The target is the protein TonB from Pseudomonas aeruginosa.

Target sequence: HLANQQINPRIRHSTDAEPPAVQAPPPRFALQLLQAGSCTLLVELPTGEPFASRDPGYLLLRDLLRAAGLPDSPRLIGEPVRWPLLARGNLDQGPQAALEFVQSFVAARMEESERSRCLWLVGLPAIRFAGEGDEGSLFRELQVDGLGATWAVPGLEALMEEPALKGELWRAMRRVRQRWSSEIQ

Starting binder: MTPEELRRAFLREYAREHGELPPPPSPAAPSVELAAAYDRWLAARGLPLDDDFEAFVEAFRSVYRELRR

Backbone model:
């Protein structure tokens, strides 16, 4: 009992590109890529809006950069990645497509960037869709082909609301900062 | 000195050098930068690092209130 959907086979040879049978709803996120000294950061935008200089999340990000011994005026790299890319349509914008897109975007931009020694994945969407990790990855380094040394950091909103996460971040940073602080002066 | 005495000594010294303790950038805790500055202050004195963030937060709040009075 096949579906009777082959109305116009001459038009597209539909046997070449069957749509996926089932899709989860596309993930929704906005990620900003930034450079601060020797570190690249992929940061979840809590509101989906670009950072403003007075945003509490941006001020927290600057605090973290200073704590890490990095310049606290990060340079934005391009526009935020907003997923899904299309508000509607037939494209597969599920989790695997998001993963492939985000990893390619970051890799390409890191090749265009100055020498990056570490990539920070800040927030669960960044961890999941660039780092292939999850909440269990927090505070740990990740192995991601093509992206070099990476580590997983809680989202800015979580850090603002949960002081214990700041303490864990402080302790983790002692270990991880050797990736970008090993240039002994 | 005890770890508690070290936390307070650092915080008072920091406030003297900078004119104040920085207000917390979030409602609940001191900045991570301040905690990292404490790490450097200890290292400069050849002292072991302090893992107790909650104690540092409590010392911060105590000294912060003290300096505002």
């Amino acid at each position: 009992h096949l579906a009777n959907q082959q109305i116009n086979p001459r038009i597209r040879h539909s046997t070449d590109a069957e749509p996926p049978a089932v899709q989860a709803p596309p993930p929704r996120f906005a990620l900003q890529l930034l450079q601060a000294g020797s570190c690249t950061l992929l940061v979840e935008l809590p509101t989906g809006e670009p950072f403003a200089s007075r945003d509490p999340g941006y001020l927290l990000l600057r605090d973290l950069l200073r704590a890490a011994g990095l310049p606290d005026s990060p340079r934005l790299i391009g526009e935020p990645v907003r997923w899904p890319l299309l508000a509607r349509g037939n494209l597969d914008q599920g989790p695997q497509a998001a993963l492939e897109f985000v990893q390619s975007f970051v890799a390409a931009r890191m090749e265009e960037s100055e020498r990056s020694r570490c990539l920070w994945l800040v927030g669960l969407p960044a961890i999941r869709f660039a780092g292939e990790g999850d909440e269990g990855s927090l505070f740990r380094e990740l192995q991601v082909d093509g992206l070099g040394a990476t580590w997983a950091v809680p989202g800015l909103e979580a850090l603002m609301e949960e002081p214990a996460l700041k303490g864990e971040l402080w302790r983790a940073m002692r270990r991880v900062r050797q990736r970008w602080s090993s240039e002994i002066q | 000195m005890t770890p508690e005495e070290l936390r307070r000594a650092f915080l008072r010294e920091y406030a003297r050098e900078h004119g104040e303790l920085p207000p917390p950038p979030s409602p609940a805790a001191p900045s991570v930068e301040l905690a990292a500055a404490y790490d450097r202050w200890l290292a400069a004195r050849g002292l072991p690092l302090d893992d107790d963030f909650e104690a540092f937060v409590e010392a911060f709040r105590s000294v912060y209130r003290e300096l505002r009075r």

All structures and effects on binding described here were computed, not measured.

## Candidate 1: A28I

Binder A28, in a loop, rested against the target's P163. Replacing it with isoleucine was expected to reduce affinity. I28 lay against the same proline and found no new partner, so the contacts left the loss unexplained.

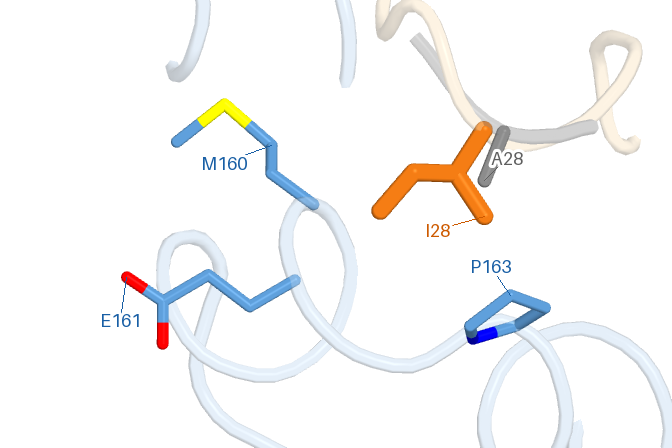
A28I near target M160, E161 and P163, with the old side chain gray, the new one orange and target residues blue. The close-ups each come from a single predicted structure, whose polar contacts are dashed; the discussion ignores those that don't recur across predictions.

## Candidate 2: D52N

D52, a binder loop residue, only grazed the target's W170. Its mutation to asparagine was predicted to be tolerated. N52 was just as peripheral, suggesting that this charge mattered little.

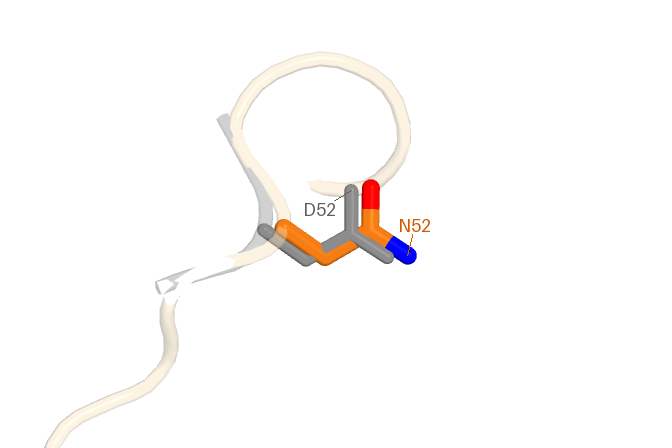
D52N, with no target residue near enough to be drawn.

## Candidate 3: A36L

In the binder's second helix, A36 sat against target A67. Leucine here was predicted to be strongly damaging. L36 kept that contact and also reached target W170, M173 and R174. The binder's preceding loop gained contacts with target D63 and K166, while its V32 lost touch with K166. The extra bulk probably disturbed the seating of the helix, which the added contacts did not make up for.

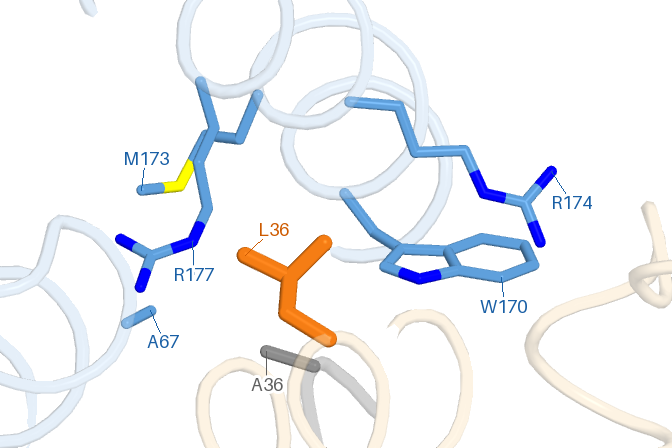
A36L with target A67, W170, M173, R174 and R177.

## Candidate 4: E33G

Binder E33, early in the second helix, lay against target R66 and A67 and formed a salt bridge with R66. Its backbone hydrogen-bonded to target D63, though its carboxylate sat near that same acid. Glycine was expected to leave affinity about unchanged. G33 retained only the backbone bond, and binder S31 gained a hydrogen bond to D63. Relief from charge repulsion may have offset the lost salt bridge.

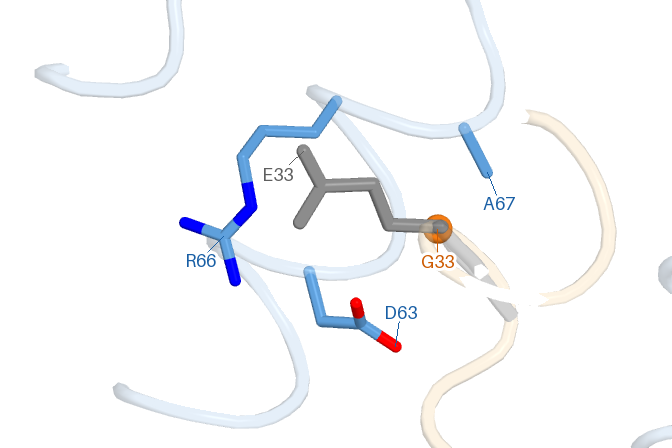
E33G with target D63, R66 and A67.

## Candidate 5: S31N and F53Q

The binder's loop residue S31 brushed target D63, while F53, in its third helix, lay across target K166, G167 and W170. Together, S31N and F53Q were expected to reduce affinity sharply, and no reliable bound structure emerged. Losing the aromatic ring was a plausible cause, but neither mutation was tested alone.

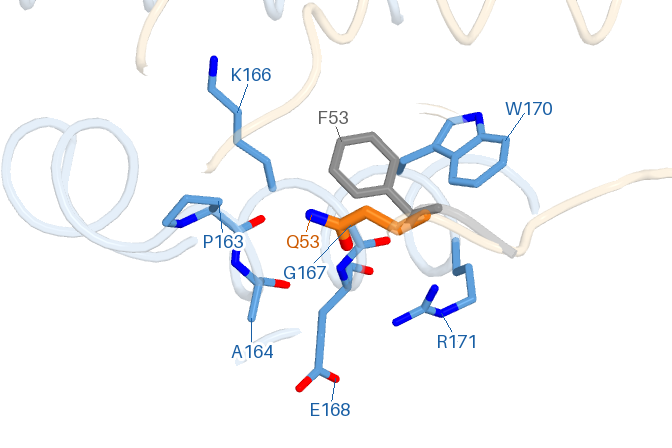
F53Q superimposed on the parent's pose, near target K166, G167 and W170.

## Candidate 6: A36K

Lysine replaced binder A36, the alanine facing target A67. The prediction was for severe damage, with no dependable placement of the binder. As with leucine, size was the likely problem, perhaps worsened by a positive charge near the target's arginines.

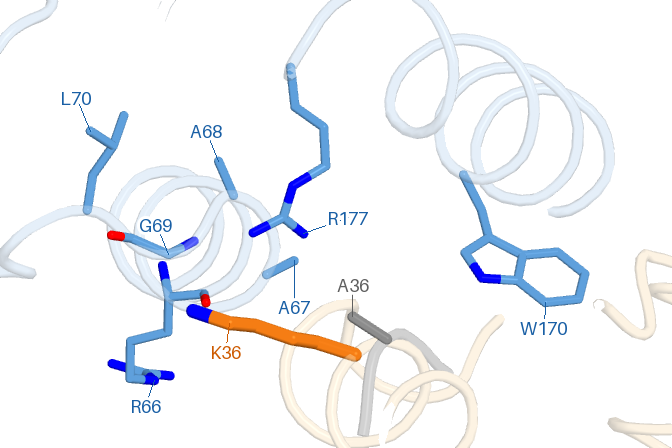
A36K superimposed on the parent's pose, near target R66, A67, W170 and R177.

## Candidate 7: A36L and L49Q

A36L, at the contact with target A67, was paired with L49Q, in a binder loop where leucine leaned on target R174. The pair was predicted to be damaging. L36 touched A67 and W170, and Q49 stayed against R174 while adding a hydrogen bond to it. The loss was smaller than with A36L alone, so glutamine may have compensated in part.

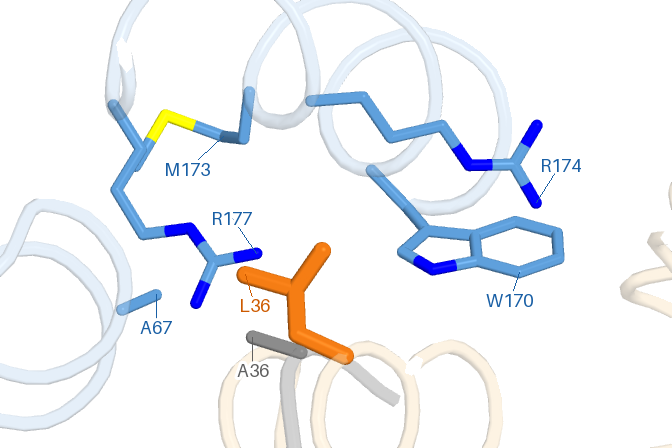
A36L with target A67, W170, M173, R174 and R177.

## Candidate 8: A29K and A36I

Binder A29, in the loop, lightly touched target P163 and K166, and A36 met target A67. Lower affinity was expected from A29K and A36I combined. K29 made no lasting contact, I36 traded A67 for target W170 and R177, and binder V32 lost its contact with K166. This fitted a preference for a small residue at position 36, although K29 could have contributed.

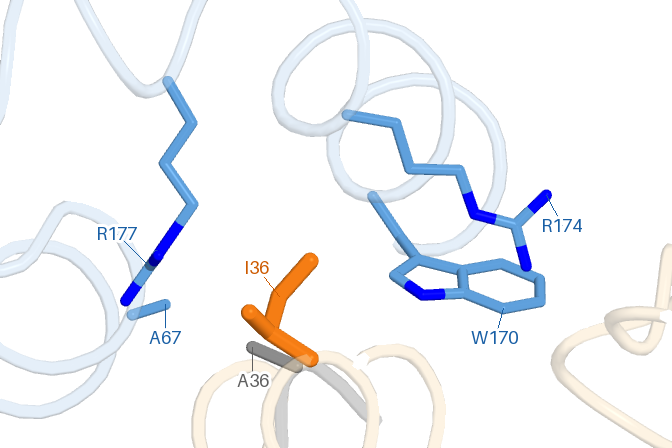
A36I with target A67, W170, R174 and R177.

## Candidate 9: D51A

From a binder loop, D51 formed a salt bridge with target R174 and a backbone hydrogen bond with target R171. Alanine was predicted to be highly damaging, leaving the binding mode uncertain. Unlike neighboring D52, this carboxylate seemed to anchor the loop on the target's basic patch.

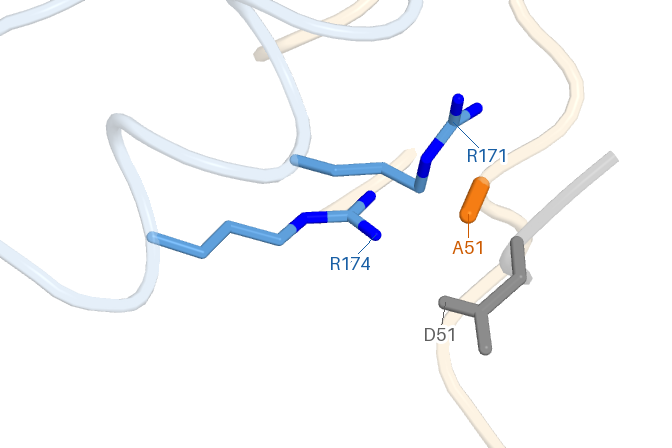
D51A with target R171 and R174.

## Candidate 10: E33P

Proline took the place of binder E33, which contacted target R66 and A67 and bonded to D63 through its backbone. A large drop in affinity was expected, and the complex could not be modelled convincingly. Proline has no amide hydrogen to donate, so it probably broke the backbone bond that glycine had preserved.

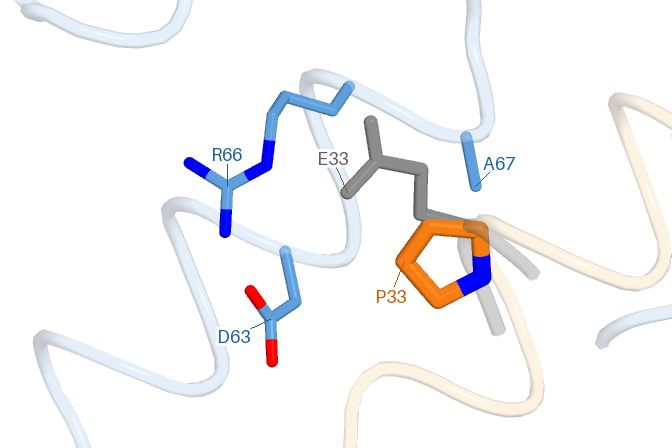
E33P with target D63, R66 and A67.

## Candidate 11: E33S

Binder E33, with its salt bridge to target R66 and its charge beside target D63, was changed to serine. This was predicted to be advantageous, and the candidate became the parent sequence. S33 kept the backbone bond and the contacts with R66 and A67, and its hydroxyl added a hydrogen bond to D63. Turning a repulsive neighbor into a donor apparently outweighed the salt bridge.

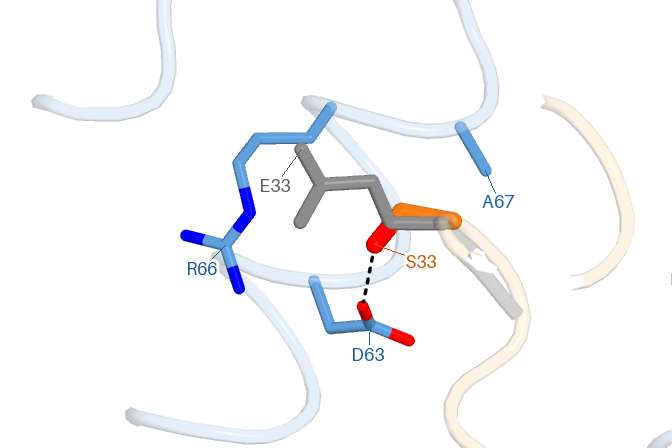
E33S with target D63, R66 and A67.

## Candidate 12: V32R

In the new parent, binder V32 of the second helix nestled among target L64, A67, K166 and W170, its backbone bonded to D63. Arginine was expected to reduce affinity greatly, and gave no trustworthy complex. A long, charged side chain presumably could not fit this largely nonpolar pocket.

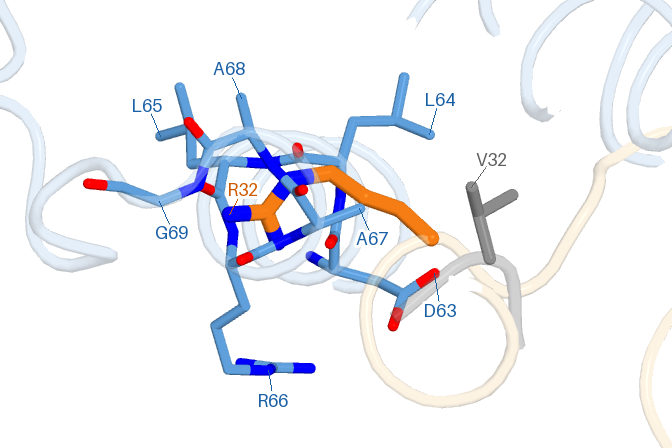
V32R superimposed on the parent's pose, near target D63, L64 and A67.

## Candidate 13: A29D

Binder A29 now made only glancing contact with target K166. Aspartate was expected to enhance affinity, and A29D joined E33S in the parent sequence. The backbones of binder D29 and P30 hydrogen-bonded to K166, while binder P27 reached target P56 and A28 reached target D63. No salt bridge appeared, so the benefit may have come from a better-seated loop.

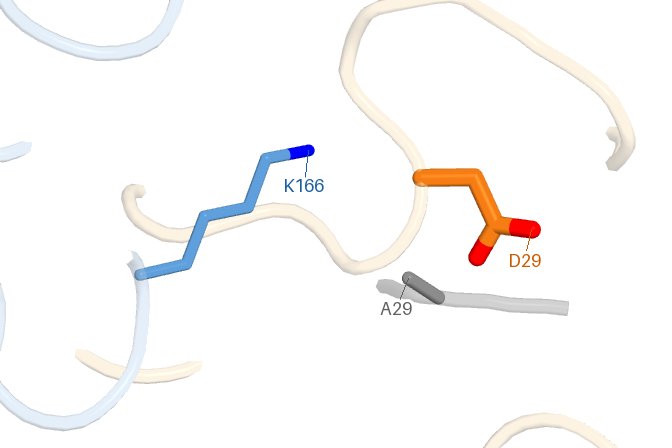
A29D near target K166, with the old binder superimposed on the new pose.

## Candidate 14: P27D and V32K

The binder's loop residue P27 touched target P56 and L59 and made a backbone bond to K166, while V32 filled the pocket by target L64 and W170. P27D with V32K was predicted to be very damaging, and no credible pose was found. Both put charges on nonpolar surfaces. V32K echoed V32R, but its share of the loss could not be separated.

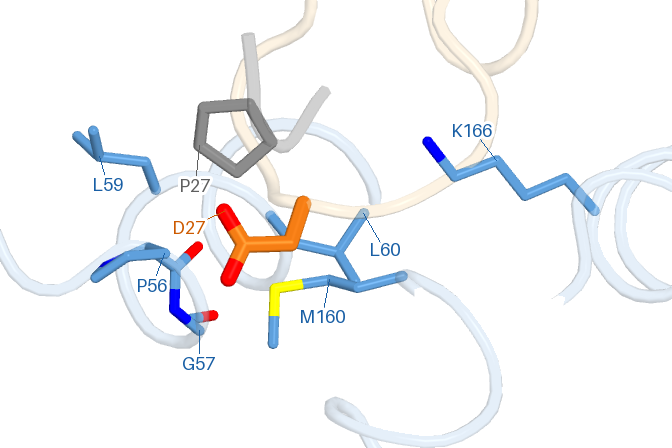
P27D superimposed on the parent's pose, near target P56, L59, L60 and K166.

## Candidate 15: P30G

Binder P30 lay against target K166 and bonded to it through the loop backbone. Glycine was predicted to be tolerated, and the parent was retained. G30 merely skimmed target D63, and binder A28 lost its contact with that residue. These loop contacts appeared dispensable.

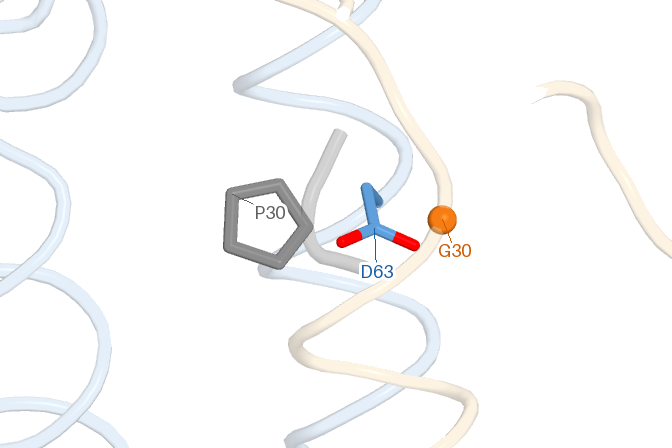
P30G near target D63, with the old binder superimposed on the new pose.

## Candidate 16: P3R and S31K

P3, in the binder's first helix, had no persistent target contact, whereas binder S31 now hydrogen-bonded to target D63. Enhanced affinity was expected from P3R and S31K, and both were kept. R3 also made no stable contact, and K31 bonded to D63 through its backbone. Binder A28 left D63 to meet target P56 and form a backbone-to-backbone hydrogen bond with target L60. Meanwhile, binder P27 lost its contacts with P56 and K166, and D29 came near the like-charged D63. The rearranged loop may explain the gain, but neither mutation was isolated.

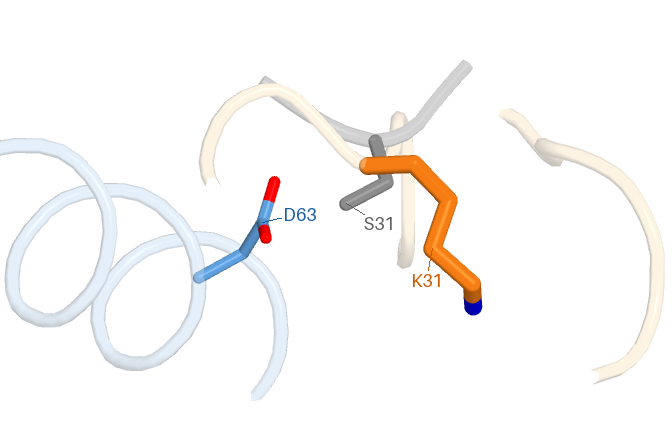
S31K with target D63.

## The resulting binder

The best design carried P3R, A29D, S31K and E33S. It was predicted to bind far better than the starting sequence, with a confidently modelled interface.

Final binder: MTREELRRAFLREYAREHGELPPPPSPADPKVSLAAAYDRWLAARGLPLDDDFEAFVEAFRSVYRELRR

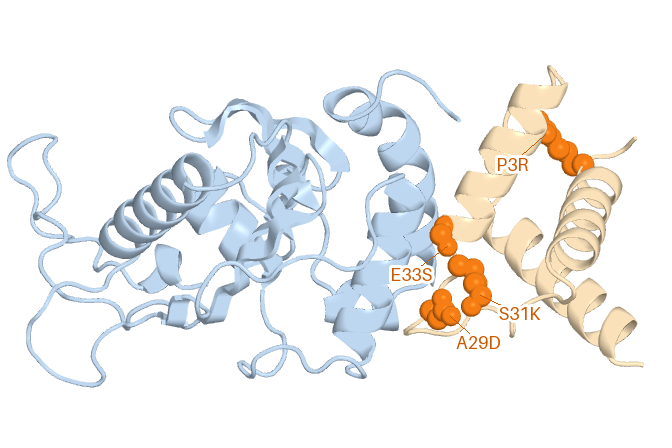
The final complex, with the target pale blue, the binder pale orange and the mutated side chains as orange spheres.

## What TonB asks of a binder

The predictions favored backbone hydrogen bonds from binder positions 31 to 33 to target D63, with a small donor such as serine at 33 and no proline there. They favored a compact, nonpolar valine at binder position 32, against target L64, A67 and W170, and alanine at 36, where every candidate with a larger residue fared worse. Long, basic side chains suited neither position.

Target R174 called for an acid at binder position 51. Binder D39 also paired with R174 but was never varied, and the case for an aromatic at 53, over target G167 and W170, rested on a double mutation. In the binder's loops, the predictions favored aspartate at 29, preferred alanine to isoleucine at 28, and allowed some freedom at 30 and 52.